Designing a minibinder for a CENP-V/GFA domain-containing protein

How does a small helical protein hold on to a surface that is part oily, part charged and built largely from loops? This site on the target, a CENP-V/GFA domain-containing protein, mixes leucines, methionines and prolines with glutamates. A binder has to cover the nonpolar groups without depriving the polar ones of water or hydrogen-bond partners.

Target sequence: MNIEQQYQGSCFCGAVNFSVTTQPVLMAYCHCDSCRHWSAGPVSAFTLWNPETLQITQGKDQIGSYKKTPGSIRKWCRTCGGHLFTEHPEMGVIDVPAAIIPELSFKPALHVHYQESVQPMADGLPKMKDLPAEAGGSGDLVPE

Starting binder, 65 residues: NLSGLTKAQRISLFTAVLNFLQYPYKRQRRMYREHPDKGSPEGREIKRKIKTLKRKIKEAKAELQ

This is the structural model for those sequences.
Amino acid sequence: MNIEQQYQGSCFCGAVNFSVTTQPVLMAYCHCDSCRHWSAGPVSAFTLWNPETLQITQGKDQIGSYKKTPGSIRKWCRTCGGHLFTEHPEMGVIDVPAAIIPELSFKPALHVHYQESVQPMADGLPKMKDLPAEAGGSGDLVPE
Amino acid sequence: NLSGLTKAQRISLFTAVLNFLQYPYKRQRRMYREHPDKGSPEGREIKRKIKTLKRKIKEAKAELQ
């Protein structure tokens, strides 16, 4: 697929707007405790992007930033609290919750950190114990 | 240990892995190319990371055959 496409996204209140182009690097579910704690939900449905394809089009000055670890920098709208991005500078990608890019069809390829899951999802997708070996994990599957 | 995957699941997984790996690979190649002292411990570590990423990309491509 090589169609040049642009998708729009925003925080909950609309004070922050952004665009991403072409297609995501990957779409997935993350079940890790950190993602669940940050999102306040049973699972995180996320899309990964090349940071060069993401542009803040409005409200850059409204974006808060939190770095719990050097490898993960979380961003949200300071007005409404809506989550926007998690930057992964050492991996060279930026992650965006699927729900805030409404025109992008969410078609996840896998679940990561499934051994930490609190809500089983028997959807037939690969369930990684942690991460694929190529991304630094064990490479092991676990039962749905 | 991927013995429980269908063919379609394997294709989906390794296509996603390949798409993902190209970004850290490109980043490490750029860092190496722009590094002021490629022979330094830092320069050599970047080169080792590039070699590791190339191997992982080759292995993921083999899984799609």

Every structure and binding outcome here is computed rather than measured. The binder meets the target mainly through its first helix and the loop before it. Each step mutates the working design, meaning the best binder so far, and is compared with it.

Does Leu2→Pro rate as positive, negative or null for affinity? Leu2, in the opening loop, rests against target Leu141.

Prediction: Null, most likely, so the working design stays. The proline cannot be placed reliably, but a full leucine seems unnecessary here.

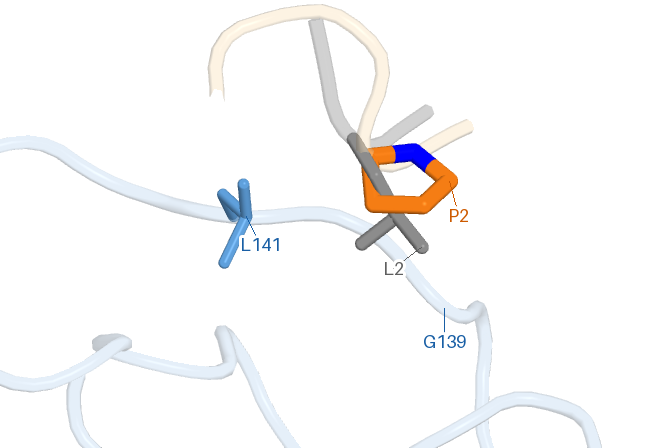
Leu2→Pro beside target Gly139 and Leu141, with the old side chain gray, the new one orange and target residues blue. Dashes in these pictures mark polar contacts in a single prediction; only those that persist from model to model count as bonds in the text.

How does Leu21→Arg change affinity? Leu21, on the first helix, lies against target Glu134.

Prediction: It probably lowers it, and Leu21 stays. The arginine's position is uncertain. An opposite charge near a glutamate may not repay the loss of leucine's nonpolar packing.

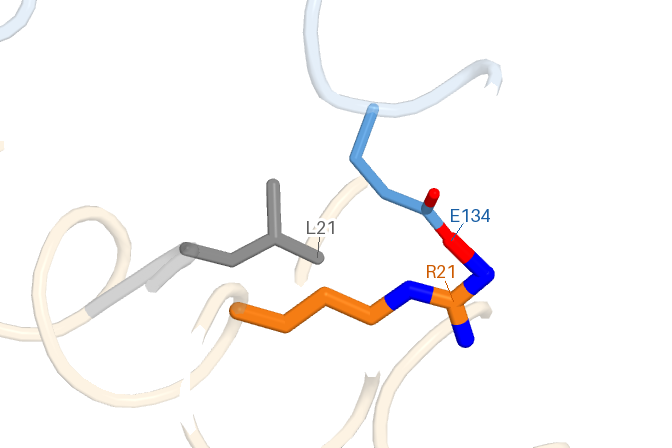
Leu21→Arg beside target Glu134.

What's the binding verdict on Leu13→Val with Asn19→Thr? On the first helix, Leu13 contacts target Met128 and Asn19 grazes target Val25.

Prediction: Indifferent, with no real change expected, and neither is kept. The new contacts are unresolved, though the helix seems to tolerate this pair of branched side chains.

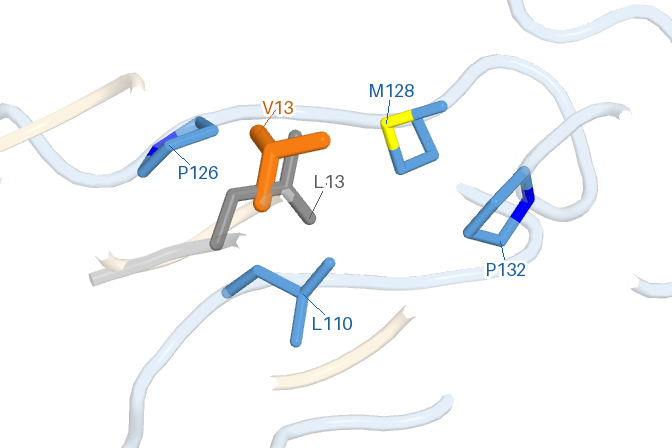
Leu13→Val among target Leu110, Pro126, Met128 and Pro132.

Would a variant with Leu2→Lys and Ala16→Ile bind more weakly than the working design, or more strongly? Leu2 meets target Leu141, while Ala16, on the first helix, just reaches target Leu26 and Ala109.

Prediction: More weakly, most likely, so both are dropped. Neither side chain is placed with confidence. Isoleucine may crowd the interface, but its effect cannot be separated from the lysine's.

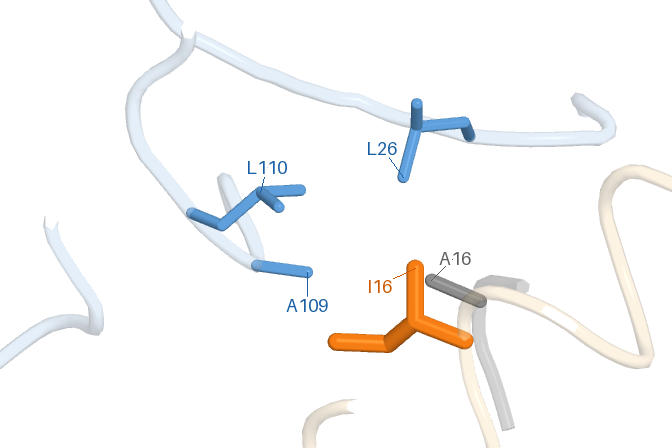
Ala16→Ile near target Leu26, Ala109 and Leu110.

If we make Leu21→Ala, shortening the side chain that lies against target Glu134, do we lose affinity?

Prediction: Yes, modelled affinity falls, and Leu21 stays. Alanine's contacts are uncertain. With arginine also worse, the position appears to need nonpolar bulk.

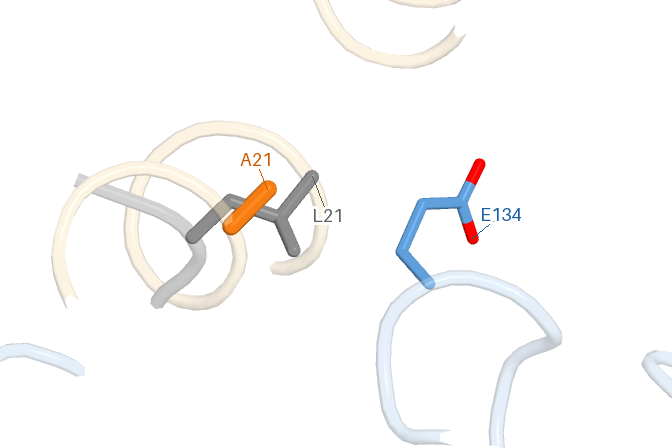
Leu21→Ala beside target Glu134.

Is Ser12→Trp positive, negative or null for affinity? Ser12, on the first helix, brushes target Ala109.

Prediction: Negative, most likely, and it is dropped. The ring has no dependable placement and may be too large for the space.

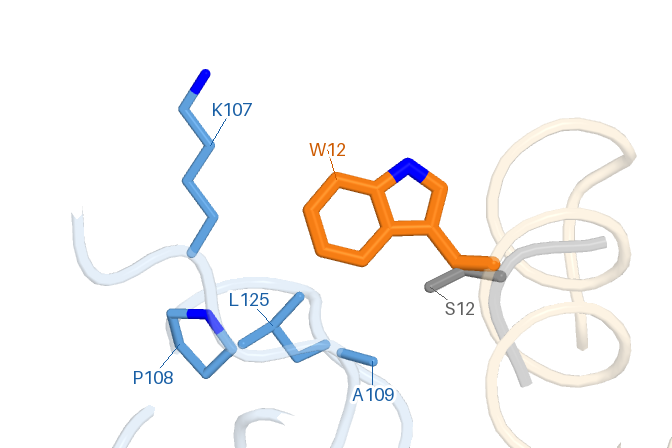
Ser12→Trp near target Lys107, Pro108, Ala109 and Leu125.

How does Ser12→Thr, at that same light contact with target Ala109, change affinity?

Prediction: It probably leaves it unchanged, so serine stays. Threonine's contacts are unresolved, but the contrast with tryptophan suggests that a small hydroxyl-bearing residue fits.

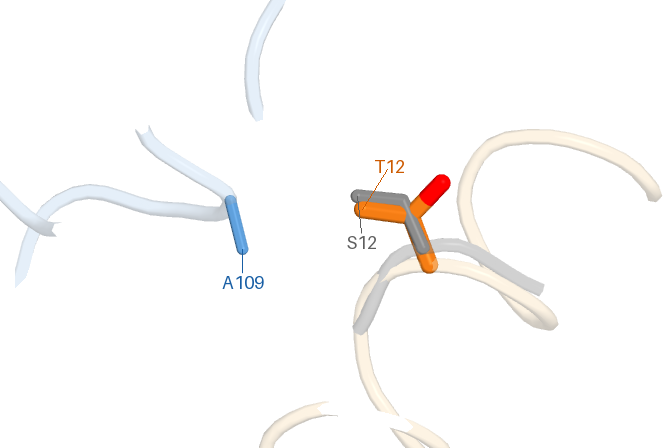
Ser12→Thr beside target Ala109.

What's the verdict on Phe20→Trp? Phe20, on the first helix, nestles among target Leu26, Leu48, Met91 and Ala135.

Prediction: Unfavorable, with weaker binding expected, so Phe20 stays. Tryptophan's position is unclear, but its larger ring may fit poorly as the helix now sits.

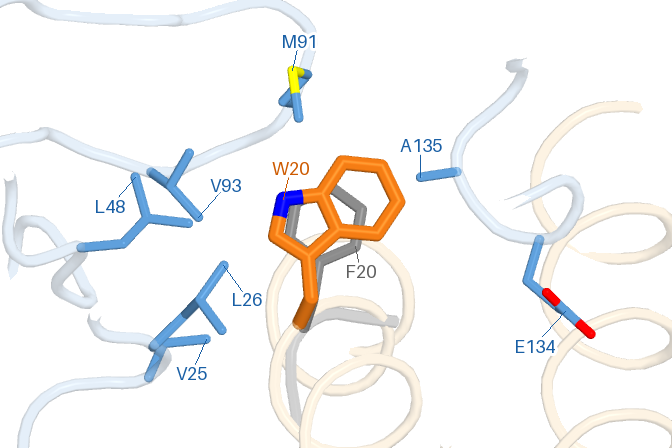
Phe20→Trp among target Leu26, Leu48, Met91 and Ala135.

Would the Lys7→Glu variant bind more weakly or more strongly? Lys7, early in the first helix, has no lasting contact with the target.

Prediction: Probably neither, and Lys7 stays. Glutamate finds no stable partner either, which may explain why reversing the charge matters little.

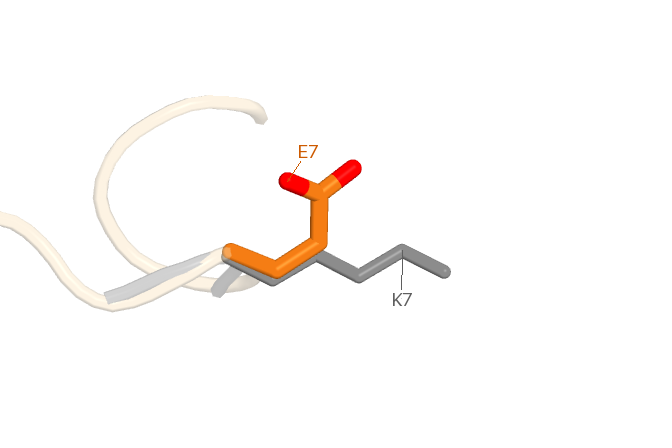
Lys7→Glu, with no target residue close enough to draw.

If we make Arg44→Lys, do we lose affinity? Arg44, on the second helix, does not consistently engage the target.

Prediction: No, computed affinity holds level, and Arg44 stays. Lysine's placement is uncertain, but a like-charged swap outside the interface plausibly changes little.

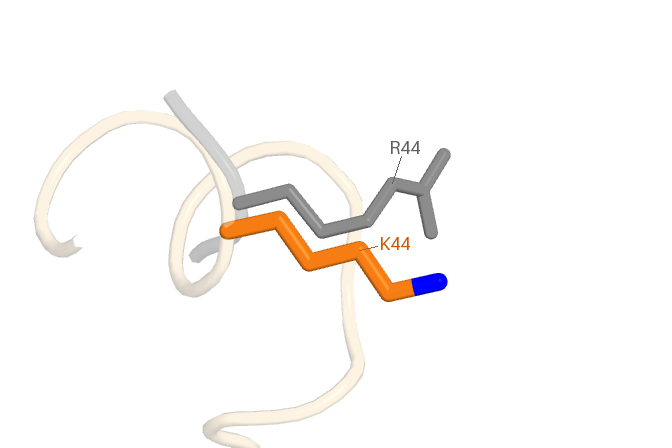
Arg44→Lys, with no target residue near enough to show.

Is Lys56→Ala positive, negative or null for affinity? Lys56, on the second helix, leans on target Glu134.

Prediction: Strongly positive, most likely, and Ala56 joins the working design. Alanine still touches target Glu134, so removing the long lysine may let the helix settle closer. The gain comes despite binder Glu59 approaching that like-charged glutamate, Leu13 leaving target Met128 and Phe20 leaving target Ala135, so the contacts explain it only in part.

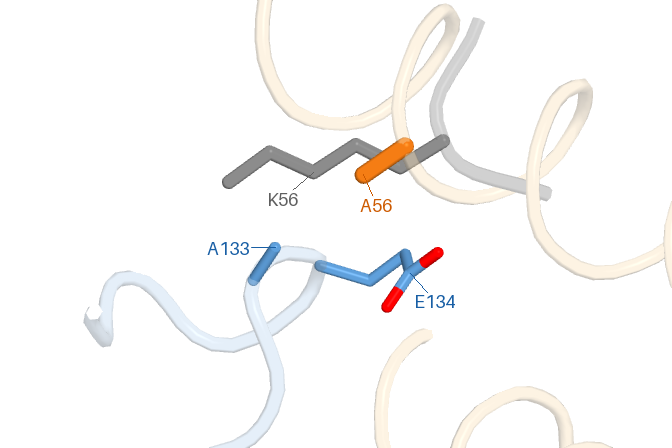
Lys56→Ala beside target Ala133 and Glu134.

How do Phe20→Trp and Pro24→Gln together change affinity? Phe20 now contacts target Leu48 and Met91, and Pro24, a helical turn later, also touches Met91.

Prediction: They probably raise it, and both are carried forward. Trp20 lies against target Met91 and Ala135, while Gln24 hydrogen-bonds to the Met91 backbone. Binder Tyr23 gains a hydrogen bond to the backbone of target Gly92, and Leu13 meets target Pro126 and Met128. Binder Phe14 loses its packing with target Glu134, as does Arg27 with target Pro89 and Glu90. Since tryptophan alone fares worse in the starting binder, replacing the rigid proline may help accommodate it, but Ala56 is also new and neither mutation can be credited separately.

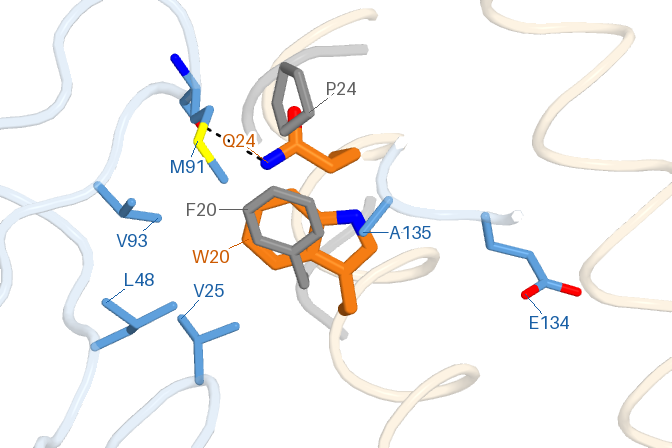
Phe20→Trp and Pro24→Gln near target Leu48, Met91 and Ala135.

What's the binding verdict on Val17→Ile? Val17, on the first helix, sits against target Pro132 and Glu134.

Prediction: Indifferent, with no real change expected, so valine stays. Isoleucine keeps both partners, while binder Leu13 loses target Met128. The extra carbon apparently adds little.

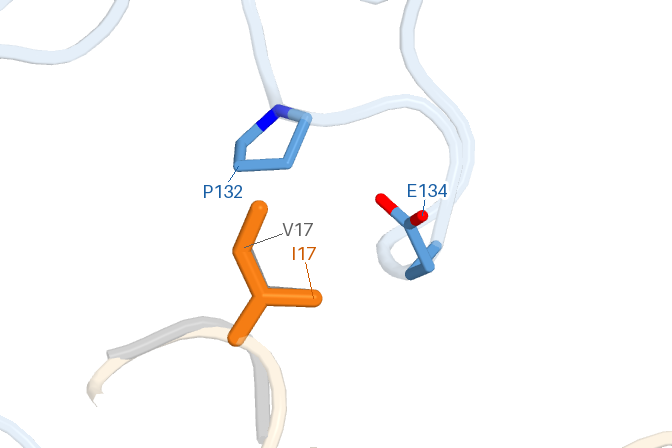
Val17→Ile beside target Pro132 and Glu134.

Would a variant with Asn19→Ser and Lys26→Ala bind more weakly or more strongly? Asn19 skims target Val25, and Lys26, further along the first helix, has no regular target partner.

Prediction: Roughly equally, most likely, and neither is kept. Serine hydrogen-bonds to the backbone of target Val25, and alanine stays out of contact. The new bond brings no evident benefit.

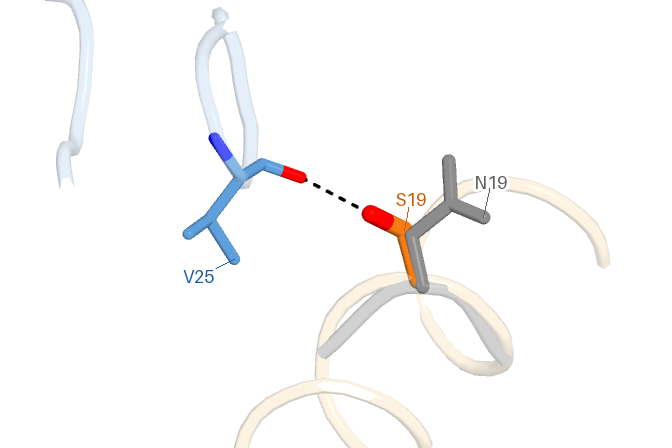
Asn19→Ser beside target Val25.

If we make Asn19→Ser alone, at that glancing contact with target Val25, do we lose affinity?

Prediction: No, modelled affinity is about the same, and Asn19 stays. The same backbone hydrogen bond forms, perhaps only replacing one to water.

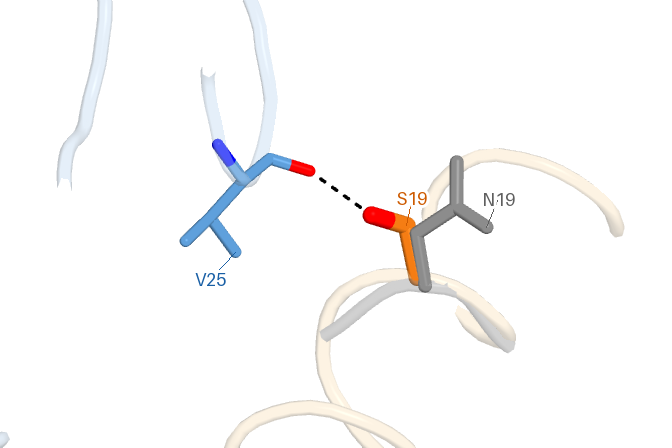
The single mutation Asn19→Ser beside target Val25.

Is Leu2→Val positive, negative or null for affinity? Leu2 still rests on target Leu141.

Prediction: Null, most likely, so leucine stays. The shorter valine only just reaches target Leu141, suggesting that this contact contributes little.

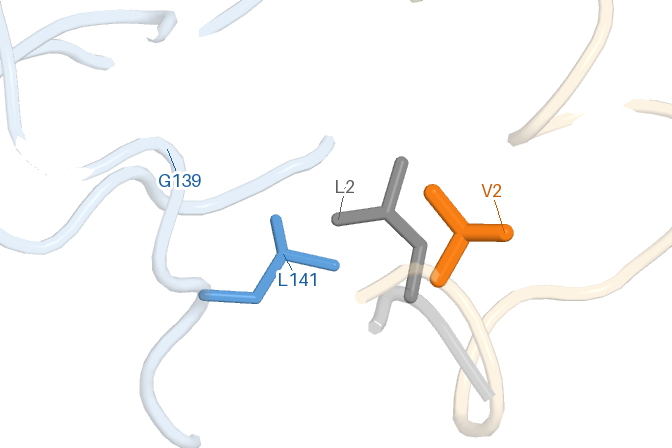
Leu2→Val near target Gly139 and Leu141.

How does Lys26→Ala alone change affinity? Lys26 makes no persistent contact with the target.

Prediction: It probably leaves it unchanged, and lysine stays. Alanine makes none either, so the position seems to matter little.

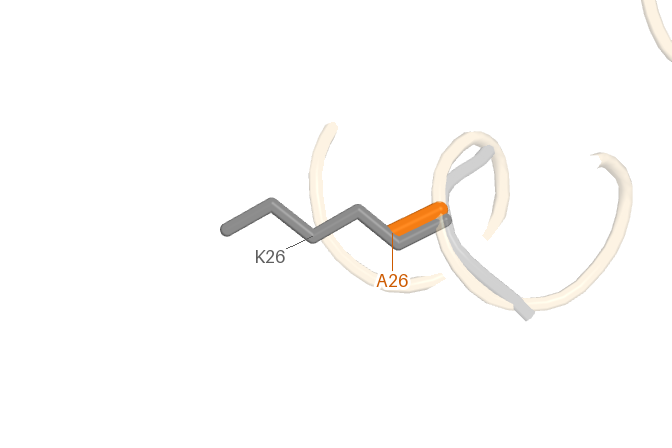
Lys26→Ala, with no target residue within drawing range.

What's the verdict on Arg30→Phe? Arg30, late in the first helix, lightly touches target Asn50 and Glu52.

Prediction: Indifferent, with computed binding about the same, so arginine stays. The ring finds no stable partner, while binder Arg27 gains a hydrogen bond to the backbone of target Met91. Small losses and gains may cancel.

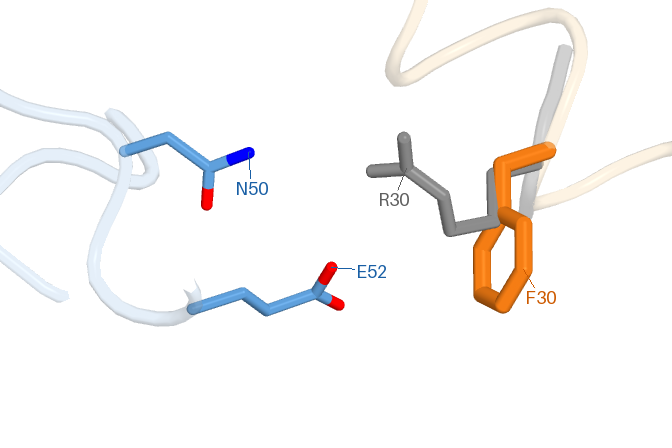
Arg30→Phe near target Asn50 and Glu52.

Would the Tyr25→Leu variant bind more weakly or more strongly? Tyr25, on the first helix, has no sustained contact with the target.

Prediction: Much more strongly, most likely, and Leu25 joins the working design. Leucine has no steady target partner either, though binder Gln9 now rests on target Pro126. The contacts do not explain so large a gain. Leucine may stabilize the helix or the binder's own packing.

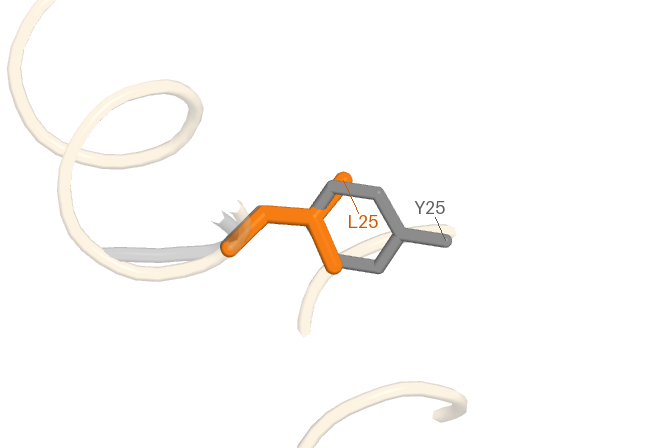
Tyr25→Leu, with no target residue close enough to draw.

The best design overall carries Phe20→Trp, Pro24→Gln, Tyr25→Leu and Lys56→Ala, and is predicted to bind far better than the starting binder, with a confidently modelled interface.

Final binder: NLSGLTKAQRISLFTAVLNWLQYQLKRQRRMYREHPDKGSPEGREIKRKIKTLKRAIKEAKAELQ

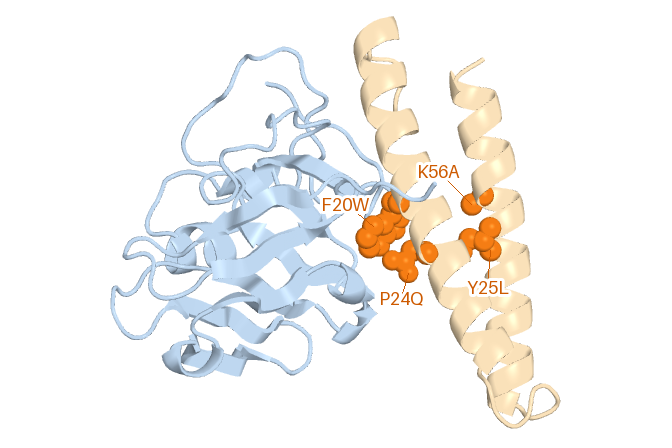
The final complex, with the target pale blue, the binder pale orange and the side chains that differ from the start as orange spheres.

What does this target want from a binder? The predictions favor a nonpolar stripe along the first helix: Leu13 on target Pro126 and Met128, valine or isoleucine at 17 on target Pro132 and Glu134, Leu21 on target Glu134, and Trp20 on target Met91 and Ala135. That tryptophan is favored only as tried alongside Gln24 and Ala56. In the opening loop, Leu2 and Leu5 cover target Leu141, though position 2 tolerates proline or valine.

Around the stripe, the favored design has polar side chains that hydrogen-bond to the target's backbone: binder Gln9 to Gly124, Ser12 to Ala109, Tyr23 to Gly92, Gln24 to Met91 and Arg27 to Glu90. Binder Arg30 adds a salt bridge to target Glu52.

The largest predicted gains come from a small residue at binder position 56, beside target Glu134, and from leucine at 25, outside the contact surface. The predictions argue against a large ring at 12, arginine or alanine at 21, and the pairing of lysine at 2 with isoleucine at 16.